User: The target is an Ig-like domain-containing protein from Alphaproteobacteria.

Target sequence: MLCAVLVLELVPGPARADVWTFETPSENIQCTVGQEVGIQSDITCTIIERSGAPAQPRPADCSSDWGHTFSMREAGPAKVVCTKTSRNKDGFSKADYGITGKFGGFTCHSSRQGLKCTNRDGAGFFLSRKAQKVYPPSGSSTNSGK

Starting minibinder: MILYYKVDDYEIEAILVSPNNFYVKFEHPDEDGREPYFYIDVSVPPEELTEEVLLAEIEKYLKEIEEEDDV

Structure prediction before any mutation:
């Protein structure tokens, strides 16, 4: 009895799955919450059209776009990411103005003034065309820099 | 070169990033009472950086961002 040969096709290894994707109604800000087994989730938001000084100083070794992409994990600080700015054309869910969404350890509020996302430490960012801000983790206690 | 100022309720850090430009960091409470960091460019040489210039630039920026934004 011959068994059918199977499928030993090249199955890619575990792929990073994007768990949630959303955008503001104008489609100017797109966010992805990513999750990997055994690793804290992260959120990455990109604002396409923005003005003003970057929300953090550009690093000397950044040769790509700066000030457009923001990232953080469920704990720890938010940061600007040196990466190319692009709008994803795939369907992102609309985060209607006035809505607050919770995505694991992230809380995001969409409004006509901007999109604000914070993590478990209270760190995060606020994004609008005119202003981009980074919030430090809430100073709940001593920094124990030993 | 980093210069520090305290004007009104602002604590300001001005970092000279080129001969005629400062990258200026300050904190300002948002509507939730959180105090995010703000950064603005102030295009003057060091001998022209004054409390009056800093306050004017900060207040101009804050006024601009209070307008509704087409997010």
């Amino acid at each position: 009895m011959l068994c059918a040969v199977l499928v030993l096709e090249l199955v890619p290894g575990p792929a990073r799955a994007d768990v949630w994707t959303f955008e503001t109604p104008s489609e100017n800000i797109q966010c992805t919450v990513g999750q990997e087994v055994g690793i804290q989730s992260d959120i990455t938001c990109t604002i396409i059209e923005r003005s003003g000084a970057p929300a953090q100083p550009r690093p000397a070794d950044c040769s790509s776009d700066w000030g457009h992409t923001f990232s953080m994990r469920e704990a720890g600080p938010a940061k600007v990411v040196c990466t190319k700015t692009s709008r994803n054309k795939d369907g992102f869910s609309k985060a209607d103005y006035g809505i607050t969404g919770k995505f694991g350890g992230f809380t995001c509020h969409s409004s006509r003034q901007g999109l604000k996302c914070t993590n478990r430490d209270g760190a995060g960012f606020f994004l609008s065309r005119k202003a981009q801000k980074v919030y430090p983790p809430s100073g709940s206690s001593t920094n124990s820099g030993k | 070169m980093i210069l520090y100022y305290k004007v009104d309720d602002y604590e300001i850090e001005a970092i000279l990033v080129s001969p005629n430009n400062f990258y200026v960091k300050f904190e300002h409470p948002d509507e939730d009472g959180r105090e995010p960091y703000f950064y603005i460019d102030v295009s003057v040489p060091p001998e022209e950086l004054t409390e009056e210039v800093l306050l004017a630039e900060i207040e101009k920026y804050l006024k601009e961002i209070e307008e509704e934004d087409d997010v």

Every structure and effect on binding here is a prediction model's plausible guess, not a measurement.

How does Y39W+E64A+D69M fare? Binder Tyr39 rests on target Ala55, Gln56 and Pro57, while binder Glu64 grazes target Lys130 and binder Asp69 grazes target Arg112 and Arg129.

Expert: It scores below the starting design, which remains the running best. The variant cannot be placed reliably, so its contacts are unknown. Tryptophan may be too bulky here, but the mutations cannot be judged separately.

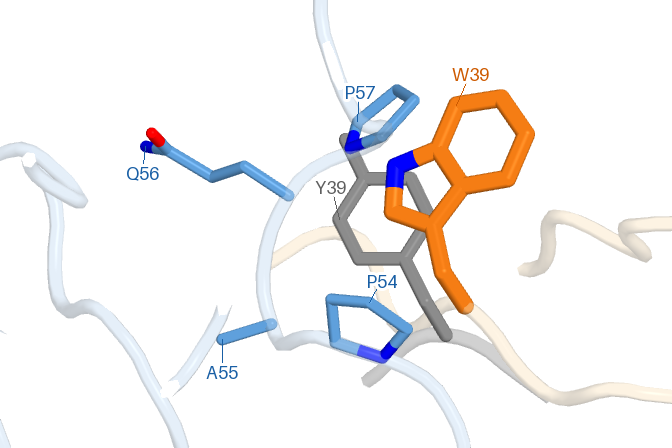
Y39W beside target Ala55, Gln56 and Pro57, with the old side chain gray, the new one orange and target residues blue. Here and below, any dashes link polar atoms that lie close in one sampled model; some don't hold up in repeat predictions, and the text doesn't count them.

User: What about D30F+Y39K? Besides changing that tyrosine, it replaces binder Asp30, which forms a salt bridge with target Lys116 and a hydrogen bond with target Tyr135.

Expert: Predicted binding is reduced, and no dependable arrangement emerges. Giving up both a charge pair and an aromatic packing surface is a likely cause.

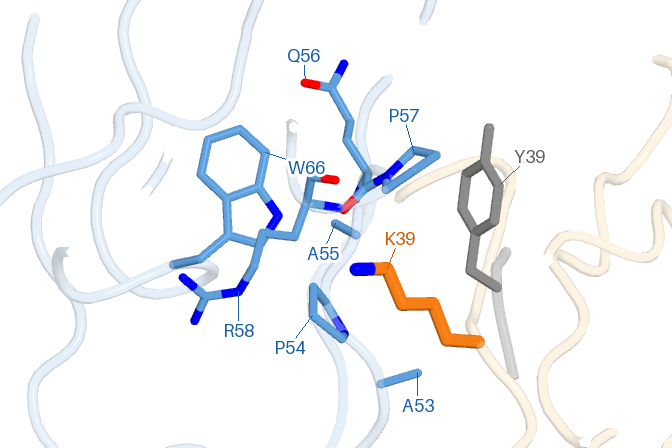
Y39K overlaid on the earlier pose, near target Ala55, Gln56 and Pro57.

User: And D70A+V71L? The backbone of binder Asp70 hydrogen-bonds to target Arg129, and binder Val71 nestles among target Thr24, Ile29, Arg112 and Gly114.

Expert: This is a poorer predicted binder, with an uncertain position. Leucine may fit the valine's niche badly, or the tail may miss its acidic side chain near the target's arginines.

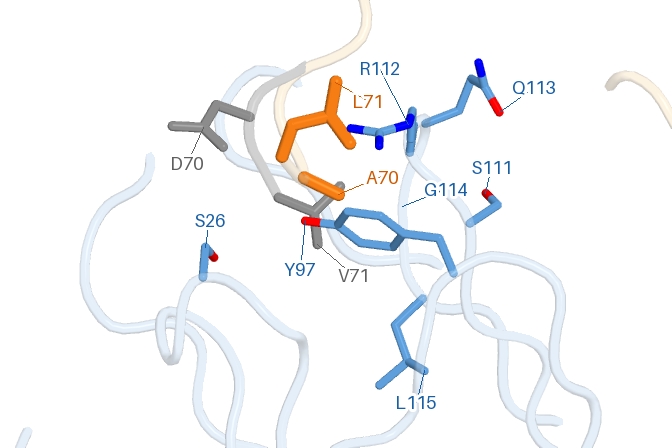
D70A+V71L overlaid on the earlier pose, near target Tyr97, Arg112 and Gly114.

User: What does R34Y+D69S+D70F do? It replaces both tail aspartates and binder Arg34, which lies against target Tyr135 and hydrogen-bonds to the backbone of target Gly122 and Pro136.

Expert: The variant is inferior by the score. Without a trustworthy pose, contacts cannot explain why, though the tail again loses negative charge beside a basic patch.

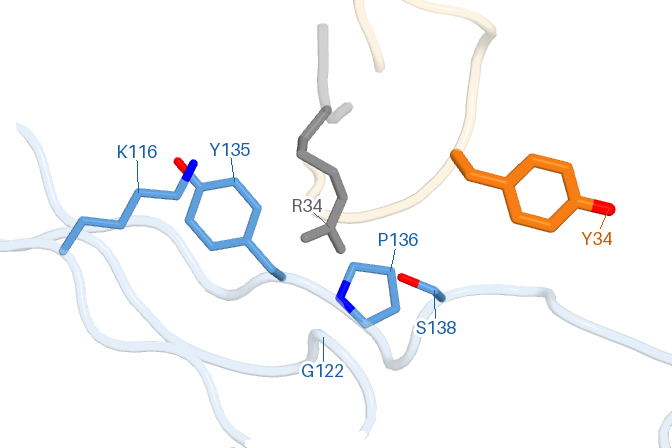
R34Y overlaid on the earlier pose, near target Lys116, Gly122 and Tyr135.

User: How about E35Y+Y37G+D70Q? Alongside binder Asp70, it changes Glu35, which brushes target Pro136, and binder Tyr37, which packs against that proline and pairs backbones with target Val134.

Expert: It scores below the starting design, and its placement is unresolved. Glycine can still make backbone hydrogen bonds, but it removes the ring and may loosen the strand that presents them.

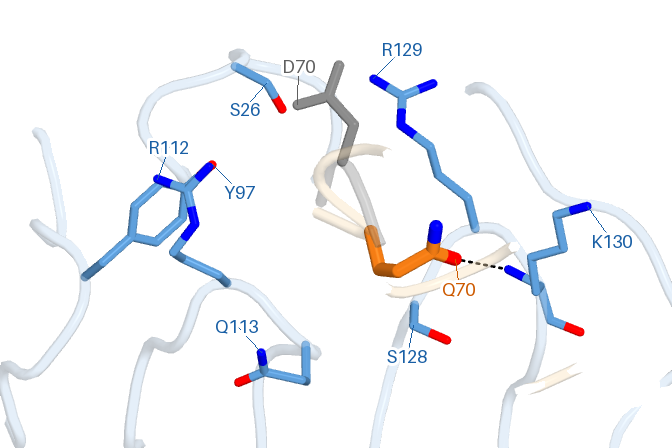
D70Q near target Arg112, Ser128 and Arg129.

User: What happens with Y23H+R34E+P36A? Binder Tyr23 covers target Ala53, Pro54, Gln56 and Pro57, hydrogen-bonding to that loop's backbone. Binder Arg34 and Pro36 both touch target Tyr135, and the proline also meets target Lys133.

Expert: Predicted binding is greatly improved, making this the running best. Binder His23 retains much of the packing and the hydrogen bond to target Pro54, while binder Ala36 stays against target Tyr135. Binder Glu34 gains a salt bridge with target Lys116.

Replacing a positive charge with a negative one near that lysine plausibly helps, and alanine may suit a strand better than proline, which lacks a backbone NH. No single mutation can take the credit.

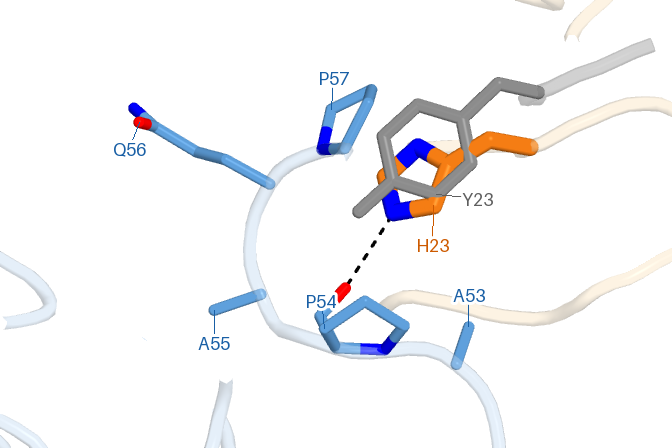
Y23H beside target Pro54, Gln56 and Pro57.

User: Building on that, what about D32N+A36V+E68Q? Binder Asp32 pairs with target Lys116, and binder Ala36 touches target Tyr135. Binder Glu68 hydrogen-bonds to target Ser128 and the backbone of target Arg129 and Lys130.

Expert: It is a far poorer predicted binder and has no reliable pose. The amides remove negative charge beside basic target residues, which probably matters, and valine may crowd the target's tyrosine.

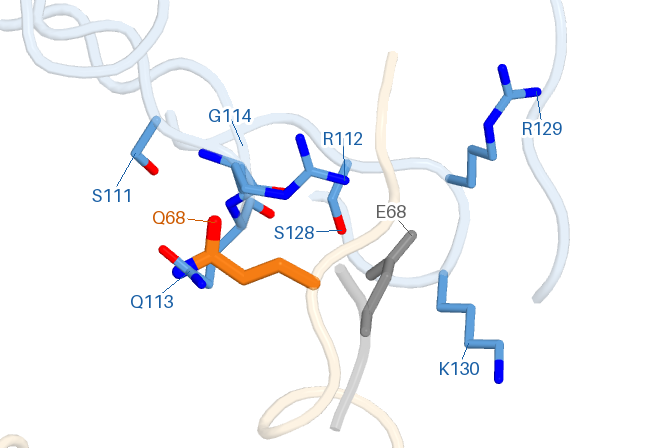
E68Q overlaid on the earlier pose, near target Ser128, Arg129 and Lys130.

User: And D32W+Y39V+I40W? Binder Asp32 has that salt bridge, binder Tyr39 now contacts target Pro54, Ala55 and Val134, and binder Ile40 skims target Ala53.

Expert: This scores far below the running best, with no clear placement. Losing the charge pair and the tyrosine ring could explain it, as could the bulk of the tryptophans.

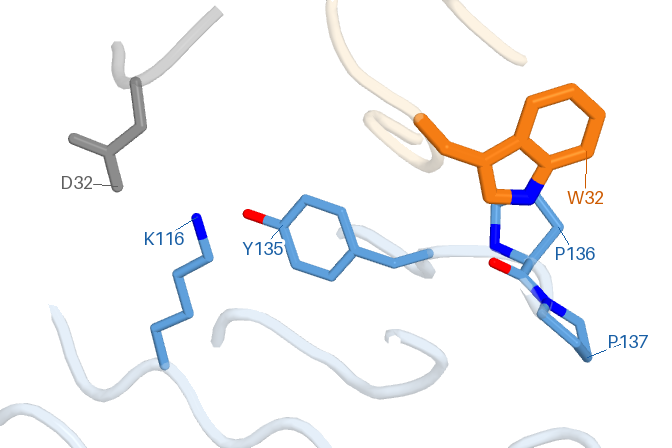
D32W overlaid on the earlier pose, near target Lys116 and Tyr135.

User: How does H23F+E34K+Y39F compare? Binder His23 and Tyr39 hydrogen-bond to the backbone of target Pro54 and Ala55, respectively, and binder Glu34 pairs with target Lys116.

Expert: By the score, it is far inferior. The binder shifts, and none of the new residues holds a steady target contact. Binder Lys34 may repel target Lys116, and phenylalanine side chains cannot make those hydrogen bonds, but the effects are entangled.

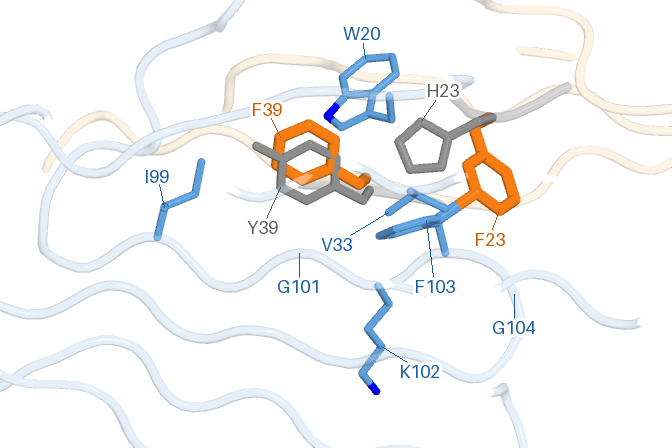
H23F+Y39F with the old binder laid onto the new pose, near target Trp20, Ile99 and Phe103.

User: What of A36S+Y39R+I65V? Binder Ala36 meets target Tyr135, binder Tyr39 lies by target Ala55 and Val134, and binder Ile65 leans on target Lys130 and Ala131.

Expert: Predicted binding is sharply reduced, and the complex is too uncertain to read. Arginine would bring charge to a largely nonpolar spot, while the other mutations may weaken packing.

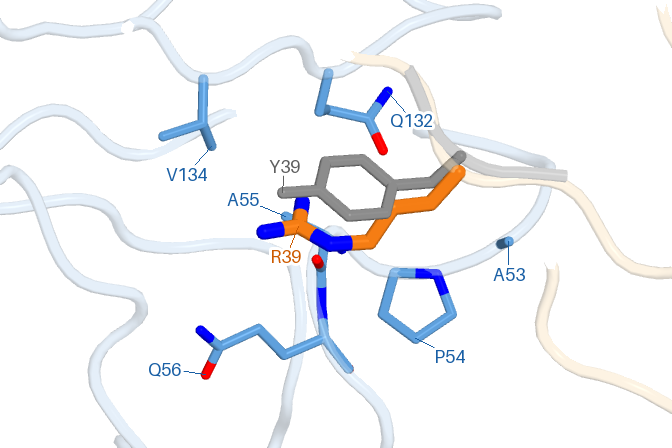
Y39R overlaid on the earlier pose, near target Pro54, Ala55 and Val134.

User: What about Y61N+D70N? Binder Tyr61 hydrogen-bonds to the backbone of target Lys130, and binder Asp70 uses its own backbone to bond with target Arg129.

Expert: The variant scores far below the running best and lacks a convincing pose. Asparagine is probably too short to replace the tyrosine's bond, and the tail also loses a negative charge.

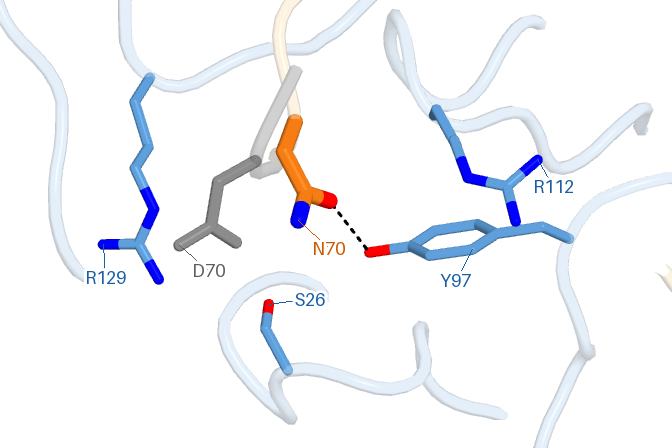
D70N near target Tyr97, Arg112 and Arg129.

User: And E35M+Y39F? Binder Glu35 only grazes target Tyr135 and Pro136. Binder Tyr39 contacts target Pro54, Ala55 and Val134, hydrogen-bonding to the alanine's backbone.

Expert: This is a better predicted binder and becomes the running best. Binder Met35 remains peripheral, while binder Phe39 sits against target Ala55, Lys133 and Val134. The ring therefore seems sufficient without its hydroxyl, although either mutation could supply the gain. Y39F also appeared in H23F+E34K+Y39F, which suggests that its companions drove that loss.

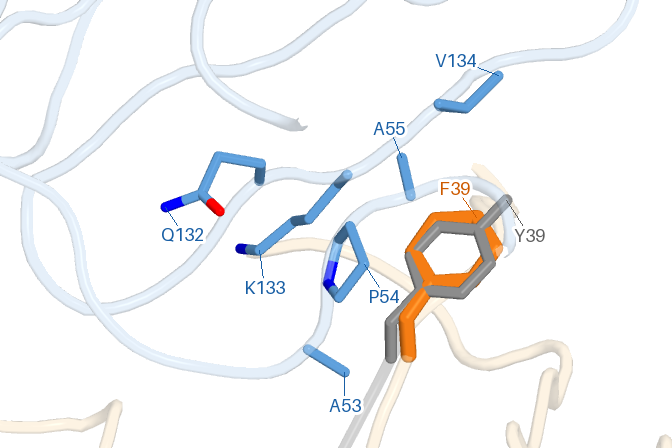
Y39F beside target Ala55, Lys133 and Val134.

User: From there, what does E31N+Y37W+I65Y do? Binder Glu31 brushes target Gln113, binder Tyr37 lies against target Val134 and Pro136, and binder Ile65 against target Lys130 and Ala131.

Expert: It is far inferior by the score, and its position is unsettled. The larger rings may not fit where the binder's strand and helix already lie close to the target.

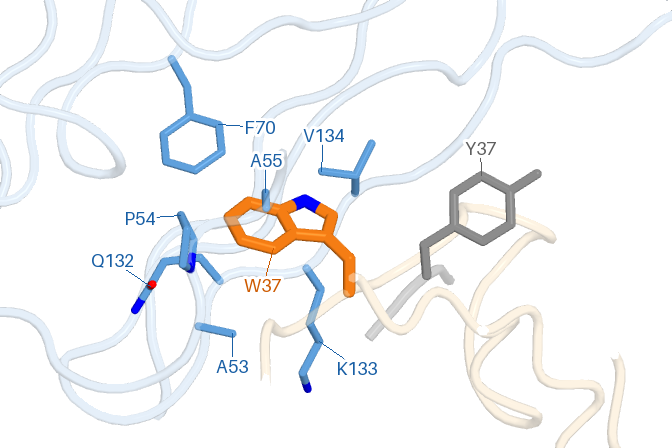
Y37W overlaid on the earlier pose, near target Ala55, Lys133 and Val134.

User: How about D30S+E34Q+A36W? Binder Asp30 and Glu34 form salt bridges with target Lys116 and, like binder Ala36, touch target Tyr135.

Expert: Predicted binding is greatly reduced, with no credible pose. The likely reasons are a depleted acidic cluster around the lysine and too little room for tryptophan.

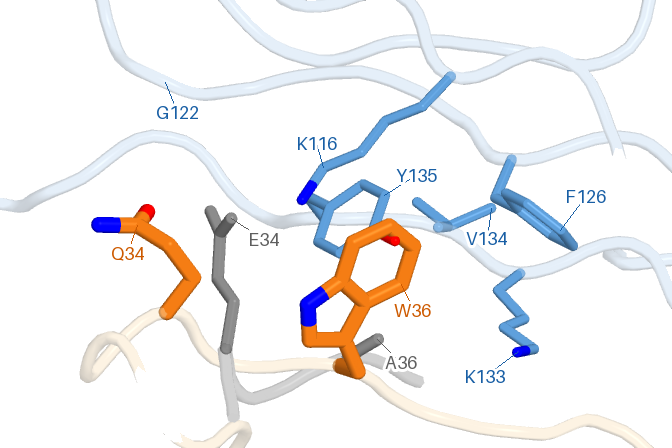
E34Q+A36W overlaid on the earlier pose, near target Lys116, Lys133 and Tyr135.

User: What happens with E31K+A36I+D69E? Binder Glu31 skims target Gln113, binder Ala36 meets target Tyr135, and binder Asp69 now hydrogen-bonds to target Ser128.

Expert: The result is a much poorer predicted binder that cannot be confidently placed. Isoleucine may crowd the tyrosine, but the charge reversal or the longer acid in the tail could also be responsible.

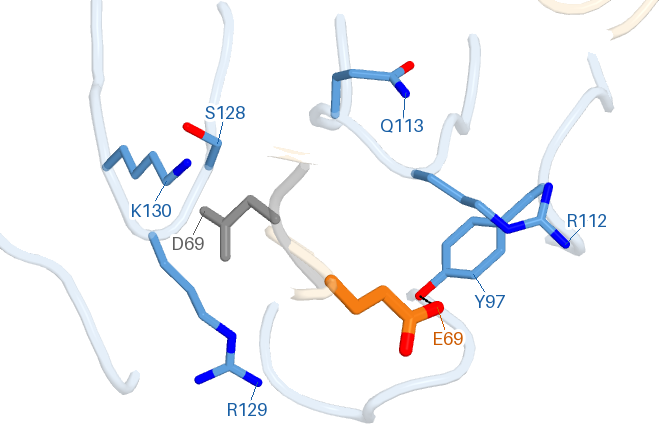
D69E near target Ser128, Arg129 and Lys130.

User: And V17E+D41N+E68H? Binder Val17 touches target Pro57, binder Asp41 touches target Ala53, and binder Glu68 has no stable contact in the running best.

Expert: It is superior by the score and takes over as the running best. Binder Asn41 stays on target Ala53, binder Glu17 grazes target Pro57 and Arg58, and binder His68 grazes target Lys130. These contacts explain little, so the benefit may be indirect. Binder Glu64 gains a salt bridge with target Lys130, while binder Asp69 gains packing against that lysine and a hydrogen bond to the backbone of target Ala131.

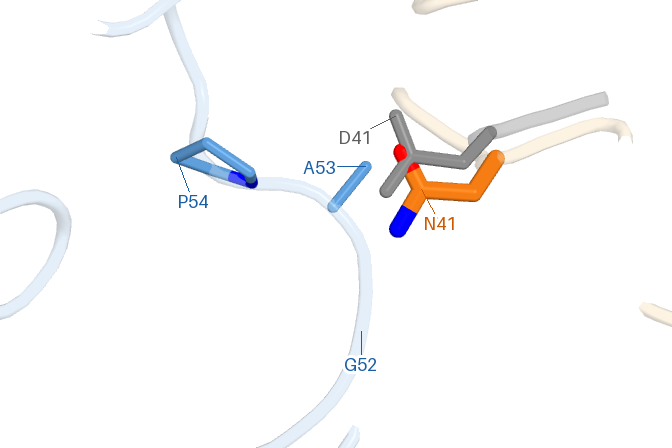
D41N beside target Gly52, Ala53 and Pro54.

User: What about D69I+D70N? Binder Asp69 hydrogen-bonds to target Ser128 and the backbone of target Arg129, Lys130 and Ala131. Binder Asp70 holds target Arg129 through a salt bridge and a backbone hydrogen bond.

Expert: This scores far below the running best. Binder Ile69 rests on target Gln113 instead, and binder Asn70 keeps the backbone bond but loses the salt bridge. An aspartate can accept hydrogen bonds from a loop's backbone NH groups, which isoleucine's side chain cannot, so the lost polar contacts probably explain the drop.

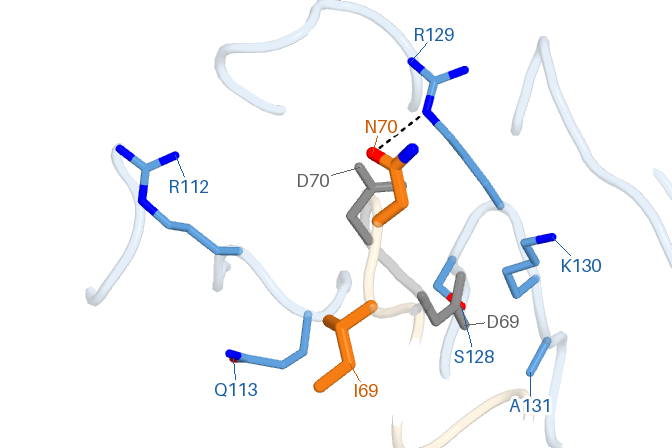
D69I+D70N near target Gln113, Ser128, Arg129 and Lys130.

User: Which design is best overall?

Expert: The one combining Y23H+R34E+P36A, E35M+Y39F and V17E+D41N+E68H. It scores far above the start, and its interface is confidently predicted.

Final sequence: MILYYKVDDYEIEAILESPNNFHVKFEHPDEDGEMAYFFINVSVPPEELTEEVLLAEIEKYLKEIEEHDDV

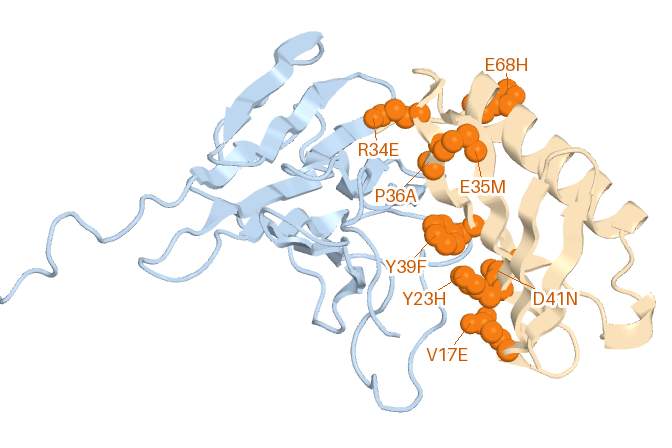
The final complex, with the target pale blue, the binder pale orange and side chains that differ from the start as orange spheres.

User: What does this target want from a binder?

Expert: Because the mutations came in groups, preferences at single positions are inferences. The predictions favor acids facing the target's basic residues. Binder Asp30, Asp32 and Glu34 surround target Lys116, while binder Glu64, Asp69 and Asp70 engage the target loop from Ser128 to Ala131. Binder Tyr61 adds a hydrogen bond to that loop and Ile65 adds nonpolar packing, with the binder's compact Val71 tucked beside target Ile29 and Tyr97.

They also favor a binder strand paired with target Val134, carrying small Ala36 against target Tyr135, followed by the binder's aromatic Tyr37, Phe38 and Phe39. At binder position 23, a ring that can donate a hydrogen bond, such as histidine, suits the target loop around Pro54.

The changes to avoid are those seen in poorer predicted binders: neutralizing or reversing the acids around target Lys116, replacing the tail aspartates, enlarging binder position 36, or putting tryptophan or a nonaromatic residue at binder position 37 or 39.